A binder for this site had to cover exposed aromatic and aliphatic side chains while satisfying the charged and polar groups scattered among them. Burying a nonpolar surface is generally favorable, but taking water away from a neighboring carboxylate is costly unless new hydrogen bonds replace it. The site lay across loops and strands of a right-handed beta helix domain-containing protein from Bradyrhizobium, and the binder was a nanobody (VHH).

Target sequence, possibly a single domain of the protein: MTITRPGAVIENVIINGTLSVKAANVTIKNCIIQNFGWWGIEGEGAANLRIENCDIIGPGAKAASNSAILGSGTFVGNDIRGVTIGIQTTDGASTIRDNYIHDLASGVADPHYDGITVLGRQNQVVIEHNTISVPNDHGTAAVFIKNDFGPIDDVVVRNNLMYGDPSYAMYVAAITPNGTITNVVIENNYIERGAYGYIAVENSKPIIRNNVEWNNHVDPIPYPR

Starting nanobody: QVQLVESGGGLVQPGGRLRLSCAASGFDFGGYIMQWYRQSPGTERELVAAISFGGHLKDYGDSVKGRFTISRDNAKTTVYLEMNSLKPEDTATYYCSASFGFDEYWGRGTQVTVSS

Here is the predicted structure of the unmutated complex.
Amino acid sequence: MTITRPGAVIENVIINGTLSVKAANVTIKNCIIQNFGWWGIEGEGAANLRIENCDIIGPGAKAASNSAILGSGTFVGNDIRGVTIGIQTTDGASTIRDNYIHDLASGVADPHYDGITVLGRQNQVVIEHNTISVPNDHGTAAVFIKNDFGPIDDVVVRNNLMYGDPSYAMYVAAITPNGTITNVVIENNYIERGAYGYIAVENSKPIIRNNVEWNNHVDPIPYPR
Amino acid sequence: QVQLVESGGGLVQPGGRLRLSCAASGFDFGGYIMQWYRQSPGTERELVAAISFGGHLKDYGDSVKGRFTISRDNAKTTVYLEMNSLKPEDTATYYCSASFGFDEYWGRGTQVTVSS
């Protein structure tokens, strides 16, 4: 299904296959998106995209390095599962709030398990109040920040619950020639230690403060979903 | 097995044009940023062009902007570099690259030589 009308509102429907957004100011809310290949909602380059209170259900062990959401915009209150990457962002600003990202795909031939990715050419990214679980089956991170497609500036990661057993709960890695990572703040999160640590930092200087260790067997879930 | 195979290089006169292709196999192509790099002997490898997963976002090195165009065909798992108004300074080995996360795949390169 492809949306080409600016300002379109897609609500209260079940969509089988990729939902492609090729217009500005599109809102997708209270939908179920399922039975898709590489992307659940593909909105790369769509200005002011809003995705609210959707269930996005990936194909599971189907081959593809996939995301439930590809693009930039406002992504609020979504329940995302069965994908290798929950929310995959490049370019521009995003607000990613109140999402539940869980039960990521397993046994995929190309196993990049990430909750939320910030992959470059971006500024004004807010990742707050999300619950993100990354399993220990080749998981990479709950929040993965890397300059793959360009520079990254002004990122706030706050008040999230990040748990499971990835390599690290977060990465902030400027390890490509494609620009710098600057003005990243990681604060007030509940974080379970990954296999190698909490936050991996390379060629960047994030402000890391007031984060709390979370133990998923004994600690209460700090946020309602 | 992951493979990236570049083709379309060769010898061309200044002001000429070439189209490079990079055929990809062995990985989920649509989930990767695709890039072209180039390197001349004695220099560092430099980014020429990059294209996002869906092909909507493109970026270019300053020295090629306006002359080169990157594109991808996800159905054919192929990325292209259209090179116009070629200059002697464009002489290099051109490499196709696929990246996402910590996965980074490289082709063996194709030679482009621009000389009178």

Nothing was tested at the bench; all structures and effects on binding came from a model. Residues are numbered sequentially along each chain, without an antibody numbering scheme. In each round, a script swapped one or more residues in the binding loops (CDRs) of the best design so far, and the variant was compared with that design.

## Round 1: Gly54Ala

Gly54Ala, in CDR2, improved predicted binding. The glycine had offered only a backbone hydrogen bond to target Glu44. Alanine kept that bond and added nonpolar contact with target Trp39, Glu42 and Glu44, although binder His56 lost touch with target Gly45. The methyl group probably filled a small gap, and the swap was carried forward.

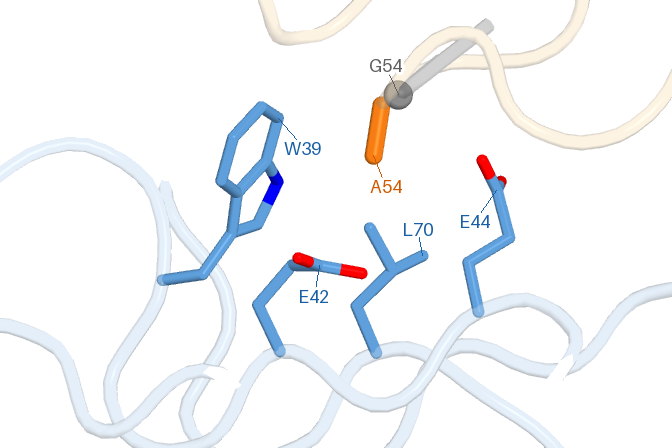
Gly54Ala, with the old residue in gray, the new in orange, and target Trp39, Glu42, Glu44 and Leu70 in blue. Here and below, any dashes link polar atoms that lie close in one sampled model; the text goes by what most predictions agree on, which may be fewer bonds.

## Round 2: Ser52Gly and Phe102Val

Pairing Ser52Gly in CDR2 with Phe102Val in CDR3 left predicted binding about the same. Glycine gave up the serine's hydrogen bond to target Glu44 and only grazed Phe149, while valine still met target Phe144 and Tyr171 but fell short of Ile175. Neighboring CDR3 contacts also loosened. New hydrogen bonds from binder Gln35 and Tyr37 to target Asp148 and Asn178, respectively, may have compensated. Neither swap was kept.

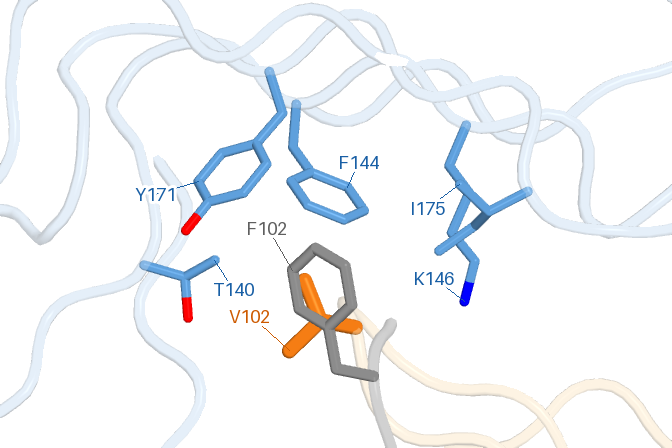
Phe102Val beside target Phe144, Tyr171 and Ile175.

## Round 3: Ile33Thr

The calculation disfavored Ile33Thr, in CDR1. Isoleucine had rested against target Asp148 and Phe149, whereas threonine reached only Phe149. The smaller, more polar side chain probably covered this loop less well, and isoleucine stayed.

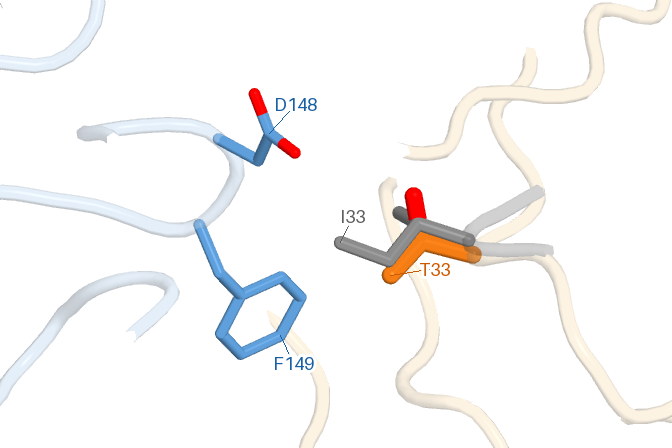
Ile33Thr with target Asp148 and Phe149.

## Round 4: Ile33Leu

Ile33Leu came out roughly level in the prediction. Leucine preserved the contacts with target Asp148 and Phe149, amid mixed gains and losses elsewhere. Taken with the threonine result, this suggested that nonpolar bulk mattered more here than the position of the branch. Isoleucine was retained.

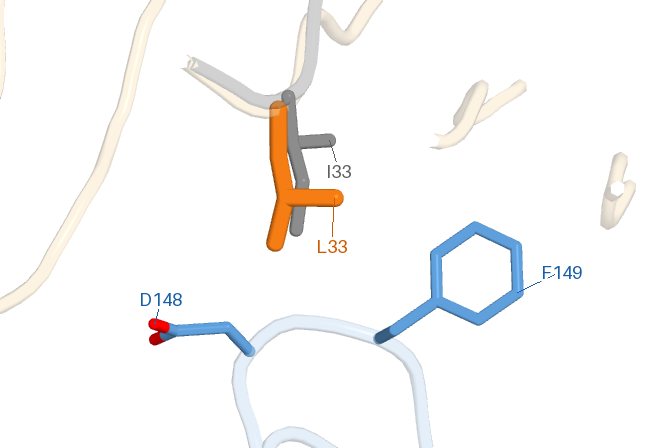
Ile33Leu with target Asp148 and Phe149.

## Round 5: Ala54His

With Ala54His, the nanobody was far less likely to bind, by the model. Alanine had fitted against target Trp39, Glu42 and Glu44, but the variant could not be placed reliably, so its contacts were unknown. A space that suited a methyl group plausibly had no room for an imidazole ring. The swap was discarded.

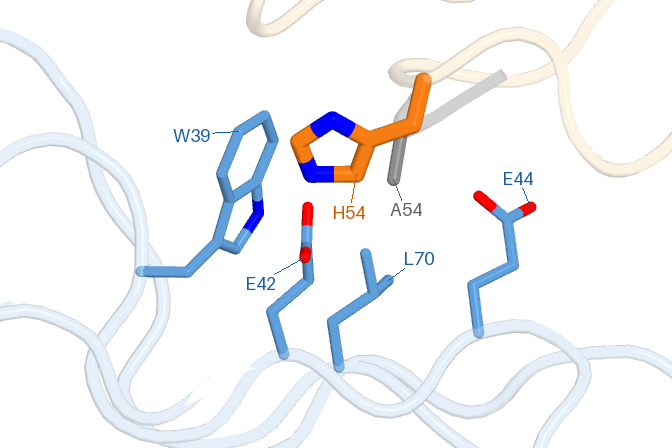
Ala54His among target Trp39, Glu42, Glu44 and Leu70.

## Round 6: Ser99Arg

Ser99Arg, in CDR3, came out ahead in the prediction. Serine had made no consistent contact, while the longer arginine lay against target Asp148 and Thr176. Binder Ala50 and Leu57 also gained contact with target Phe149 and Thr90, respectively. The added reach apparently outweighed any repulsion from the nearby positive charge of target Lys146. Arg99 joined Ala54 in the best design so far.

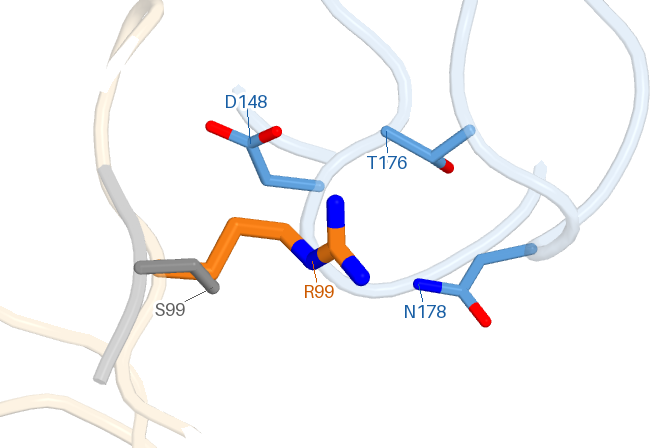
Ser99Arg near target Asp148, Thr176 and Asn178.

## Round 7: Ala54Ile and His56Ile

Predicted binding was sharply reduced by Ala54Ile together with His56Ile. Binder His56 had hydrogen-bonded to target Glu42 and Glu44, beside the contacts made by the alanine, and the variant found no dependable binding position. Crowding at position 54 and the loss of a polar partner for the glutamates were both plausible causes, but they could not be separated. The pair was dropped.

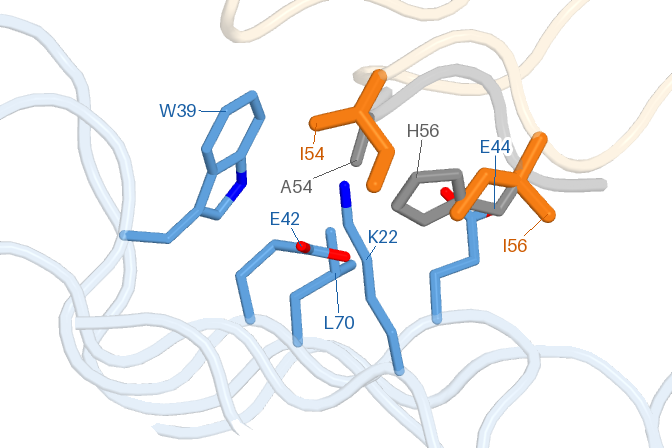
Ala54Ile and His56Ile with target Lys22, Trp39, Glu42, Glu44 and Leu70.

## Round 8: Phe102Leu

Phe102Leu left predicted binding essentially unchanged. Like valine earlier, leucine stayed against target Phe144 and Tyr171 but missed Ile175. Binder Phe100 also lost contact with target Leu119, and binder Gly101 lost its hydrogen bond to target Asp148. A nonpolar side chain without a ring seemed adequate on this patch, though phenylalanine remained in the design.

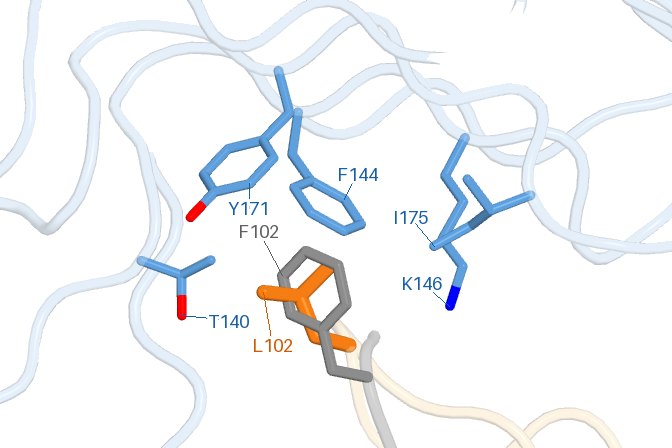
Phe102Leu beside target Phe144, Tyr171 and Ile175.

## Round 9: Tyr32Phe and Gly55Pro

Tyr32Phe in CDR1 and Gly55Pro in CDR2 were, in combination, strongly disfavored by the calculation. The tyrosine had hydrogen-bonded to target Asp110, and the glycine backbone to target Glu44. No trustworthy complex emerged for the variant. Phenylalanine lacks the hydroxyl, and proline removes the backbone NH and restricts loop shape, so either could have been responsible. Neither was adopted.

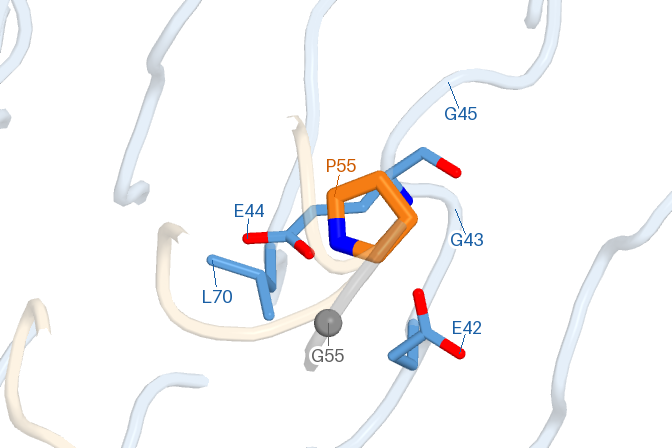
Gly55Pro, with the variant laid onto the earlier design's pose, near target Glu42, Gly43, Glu44 and Gly45.

## Round 10: Asp28Gly

Asp28Gly, in CDR1, came out behind in the prediction. Aspartate had leaned on target Ala64 and hydrogen-bonded to the backbone of Ser65. Glycine exchanged these contacts for a backbone hydrogen bond to target Asp110, which apparently did not repay the loss, perhaps partly because the loop became more flexible. Aspartate was kept.

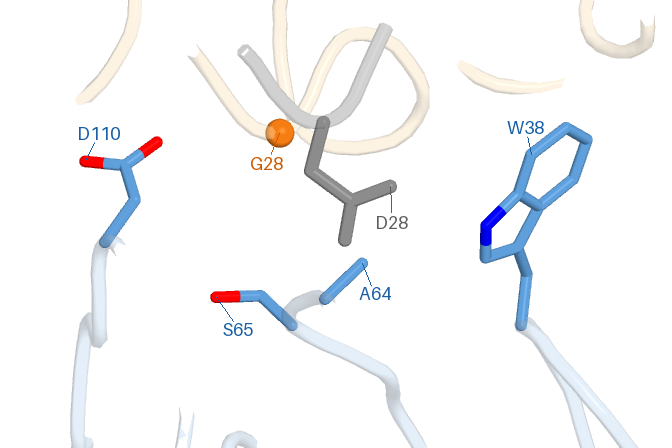
Asp28Gly with target Trp38, Ala64, Ser65 and Asp110.

## Round 11: Ser52Glu

Ser52Glu made the design much less likely to bind, by the model. Serine had hydrogen-bonded to target Glu44 and touched Phe149, whereas the variant's placement was too uncertain to interpret. Glutamate would probably have forced a larger, negative group against the target's carboxylate, a problem that glycine had not posed in round 2. The serine stayed.

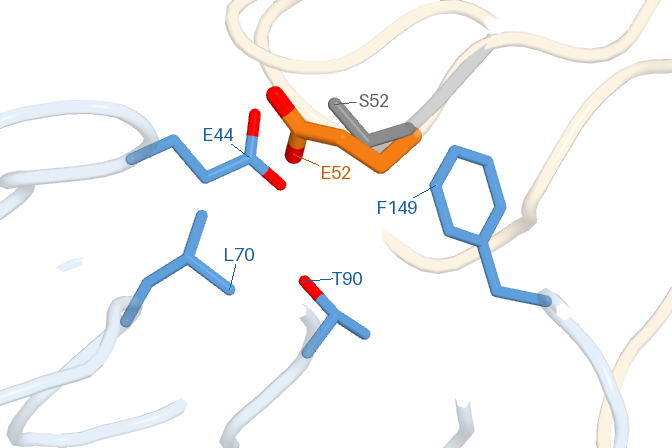
Ser52Glu, with the variant superimposed on the earlier design's pose, among target Glu44, Leu70, Thr90 and Phe149.

## Round 12: Arg99Tyr

Predicted binding fell steeply with Arg99Tyr. Where arginine had lain along target Asp148 and Thr176, tyrosine scarcely brushed Asp148. CDR2 was also affected, as binder Phe53 and Lys58 lost backbone hydrogen bonds to target Glu44 and Arg121, respectively. These distant losses suggested that the rigid ring had shifted the seating of the nanobody, and arginine was retained.

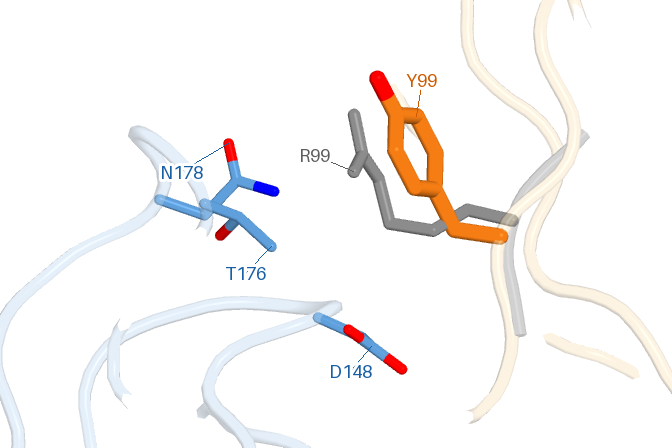
Arg99Tyr near target Asp148, Thr176 and Asn178.

## Round 13: Asp28Ser and Gly101Ala

Asp28Ser with Gly101Ala reduced predicted binding. Serine kept the hydrogen bond to the backbone of target Ser65 and gained a backbone bond to Asp110, but rested on Ser65 instead of Ala64. In CDR3, alanine touched target Phe144 and kept the backbone bond to Lys146 while losing that to Asp148. That bond had been lost before without evident penalty, so the contacts did not clearly explain the decline. Both swaps were set aside.

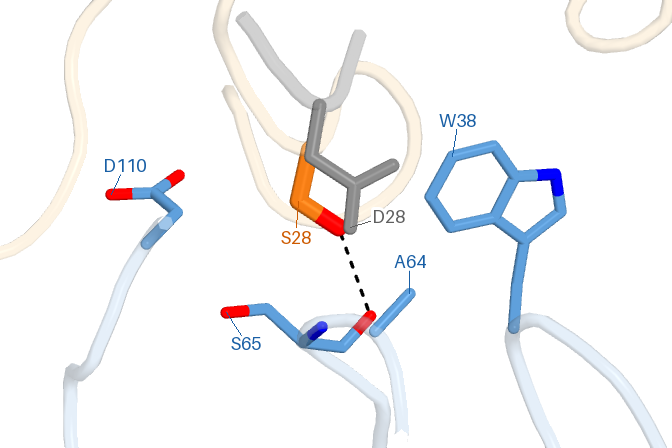
Asp28Ser with target Trp38, Ala64, Ser65 and Asp110.

## Round 14: Gly31Arg and Leu57Arg

The variant carrying Gly31Arg in CDR1 and Leu57Arg in CDR2 came out far behind in the prediction. Binder Arg31 hydrogen-bonded to target Ser65, whereas glycine had only skimmed Trp38. Binder Arg57 formed a salt bridge with target Asp91, but gave up the leucine's contacts with Glu44 and Thr90 and approached the target's positive Arg121. Binder Ala54 and Arg99 also parted from target Trp39 and Asp148, respectively. Repulsion and disturbed packing may have outweighed the new polar bonds, although neither swap could be blamed alone. The pair was not kept.

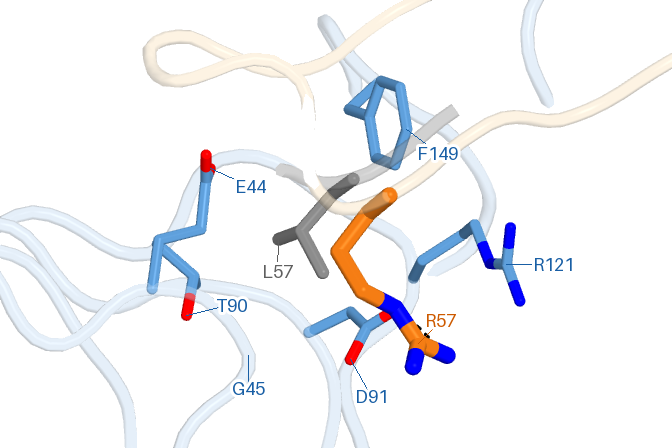
Leu57Arg among target Glu44, Thr90, Asp91, Arg121 and Phe149.

## Round 15: His56Ser and Phe100Gln

The calculation strongly favored His56Ser in CDR2 combined with Phe100Gln in CDR3. Serine lost the histidine's hydrogen bond to target Glu42, but stayed against Glu44 and bonded to it through the binder backbone. Phenylalanine had lain against target Ile85, His112 and Leu119; glutamine remained on His112 and formed hydrogen bonds with it and with Ser65. Binder Asp28 and Tyr32 also gained contacts with target Asp110. An amide may have suited this partly polar patch better than a ring, but the gain belonged to the pair, and both swaps entered the best design so far.

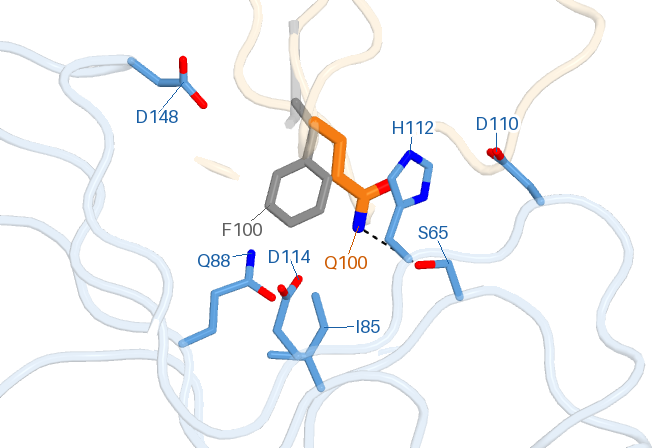
Phe100Gln among target Ser65, Ile85, Gln88, Asp110 and His112.

## Round 16: Gly31Met

Gly31Met made the nanobody more likely to bind, by the model. Glycine had no lasting contact, whereas methionine spread across target Trp38, Ser65 and Asn66, and binder Asp28 and Phe29 also settled against that tryptophan. Covering the indole with flexible, nonpolar bulk probably outweighed the losses, namely the contact of binder Leu57 with target Thr90 and the side-chain hydrogen bond from binder Gln100 to target His112. The swap was carried forward.

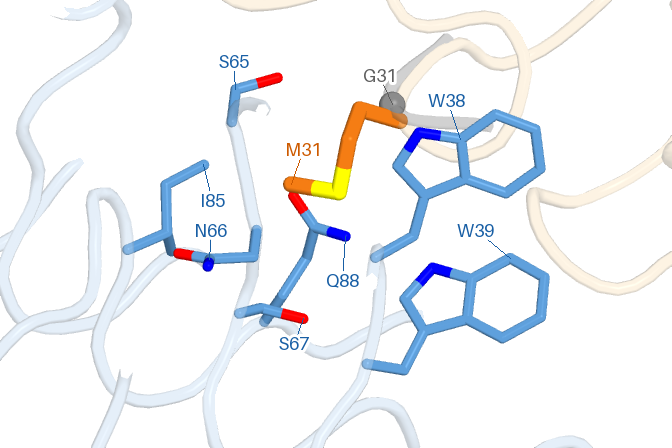
Gly31Met beside target Trp38, Trp39, Ser65 and Asn66.

## Round 17: Asp59Glu

Asp59Glu, in CDR2, made no appreciable difference to predicted binding. Either acid formed a salt bridge with target Arg121, and glutamate also lay against that residue. The charge seemed to matter more than the length of the side chain, and aspartate stayed.

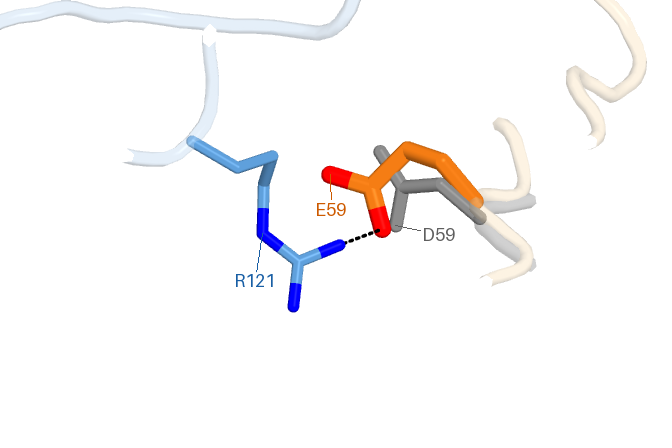
Asp59Glu with target Arg121.

## The resulting design

The best design overall came from round 16 and carried Gly31Met, Gly54Ala, His56Ser, Ser99Arg and Phe100Gln. Its predicted binding was greatly improved over the start, and its interface was modelled with confidence.

Final nanobody: QVQLVESGGGLVQPGGRLRLSCAASGFDFGMYIMQWYRQSPGTERELVAAISFAGSLKDYGDSVKGRFTISRDNAKTTVYLEMNSLKPEDTATYYCSARQGFDEYWGRGTQVTVSS

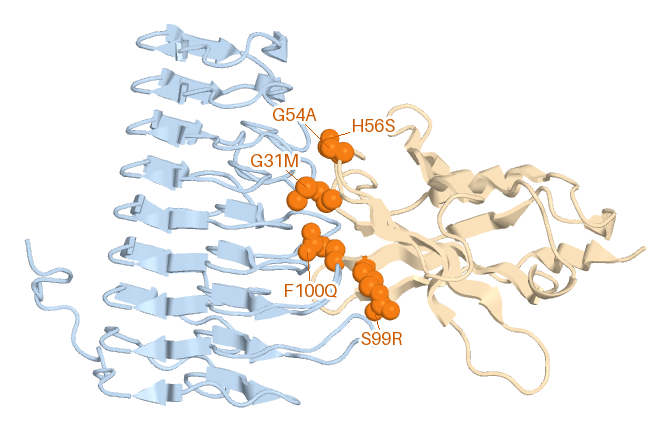
The whole final complex, with the target in pale blue, the binder in pale orange, and side chains that differ from the start as orange spheres.

## What the target favored

The predictions favored a compact CDR2 that gathered hydrogen bonds around target Glu44, using the hydroxyl of binder Ser52 and the backbone of residues 53 to 56. Alanine was the preferred size among those tried at position 54. Binder Phe53, which was never varied, covered target Leu70 and Leu119, while either acid at position 59 paired with target Arg121.

In CDR1, the model preferred aspartate at 28, methionine at 31 against target Trp38, and isoleucine or leucine at 33 against target Phe149. In CDR3, it favored a long, flexible arginine at 99 and accepted phenylalanine or leucine at 102 against target Phe144 and Tyr171. Glutamine at 100 was favored jointly with serine at 56.

The predictions argued against bulk at binder position 54, glutamate at 52, tyrosine at 99, and trimming the side chains at 28 or 33. Phenylalanine at 32, proline at 55, isoleucine at 56, alanine at 101 and arginine at 31 or 57 also warranted caution, although each appeared only in a disfavored pair. Overall, the calculation favored keeping positions 52, 54 and 55 small and adding reach at positions such as 31 and 99, where short residues had left target surface uncovered.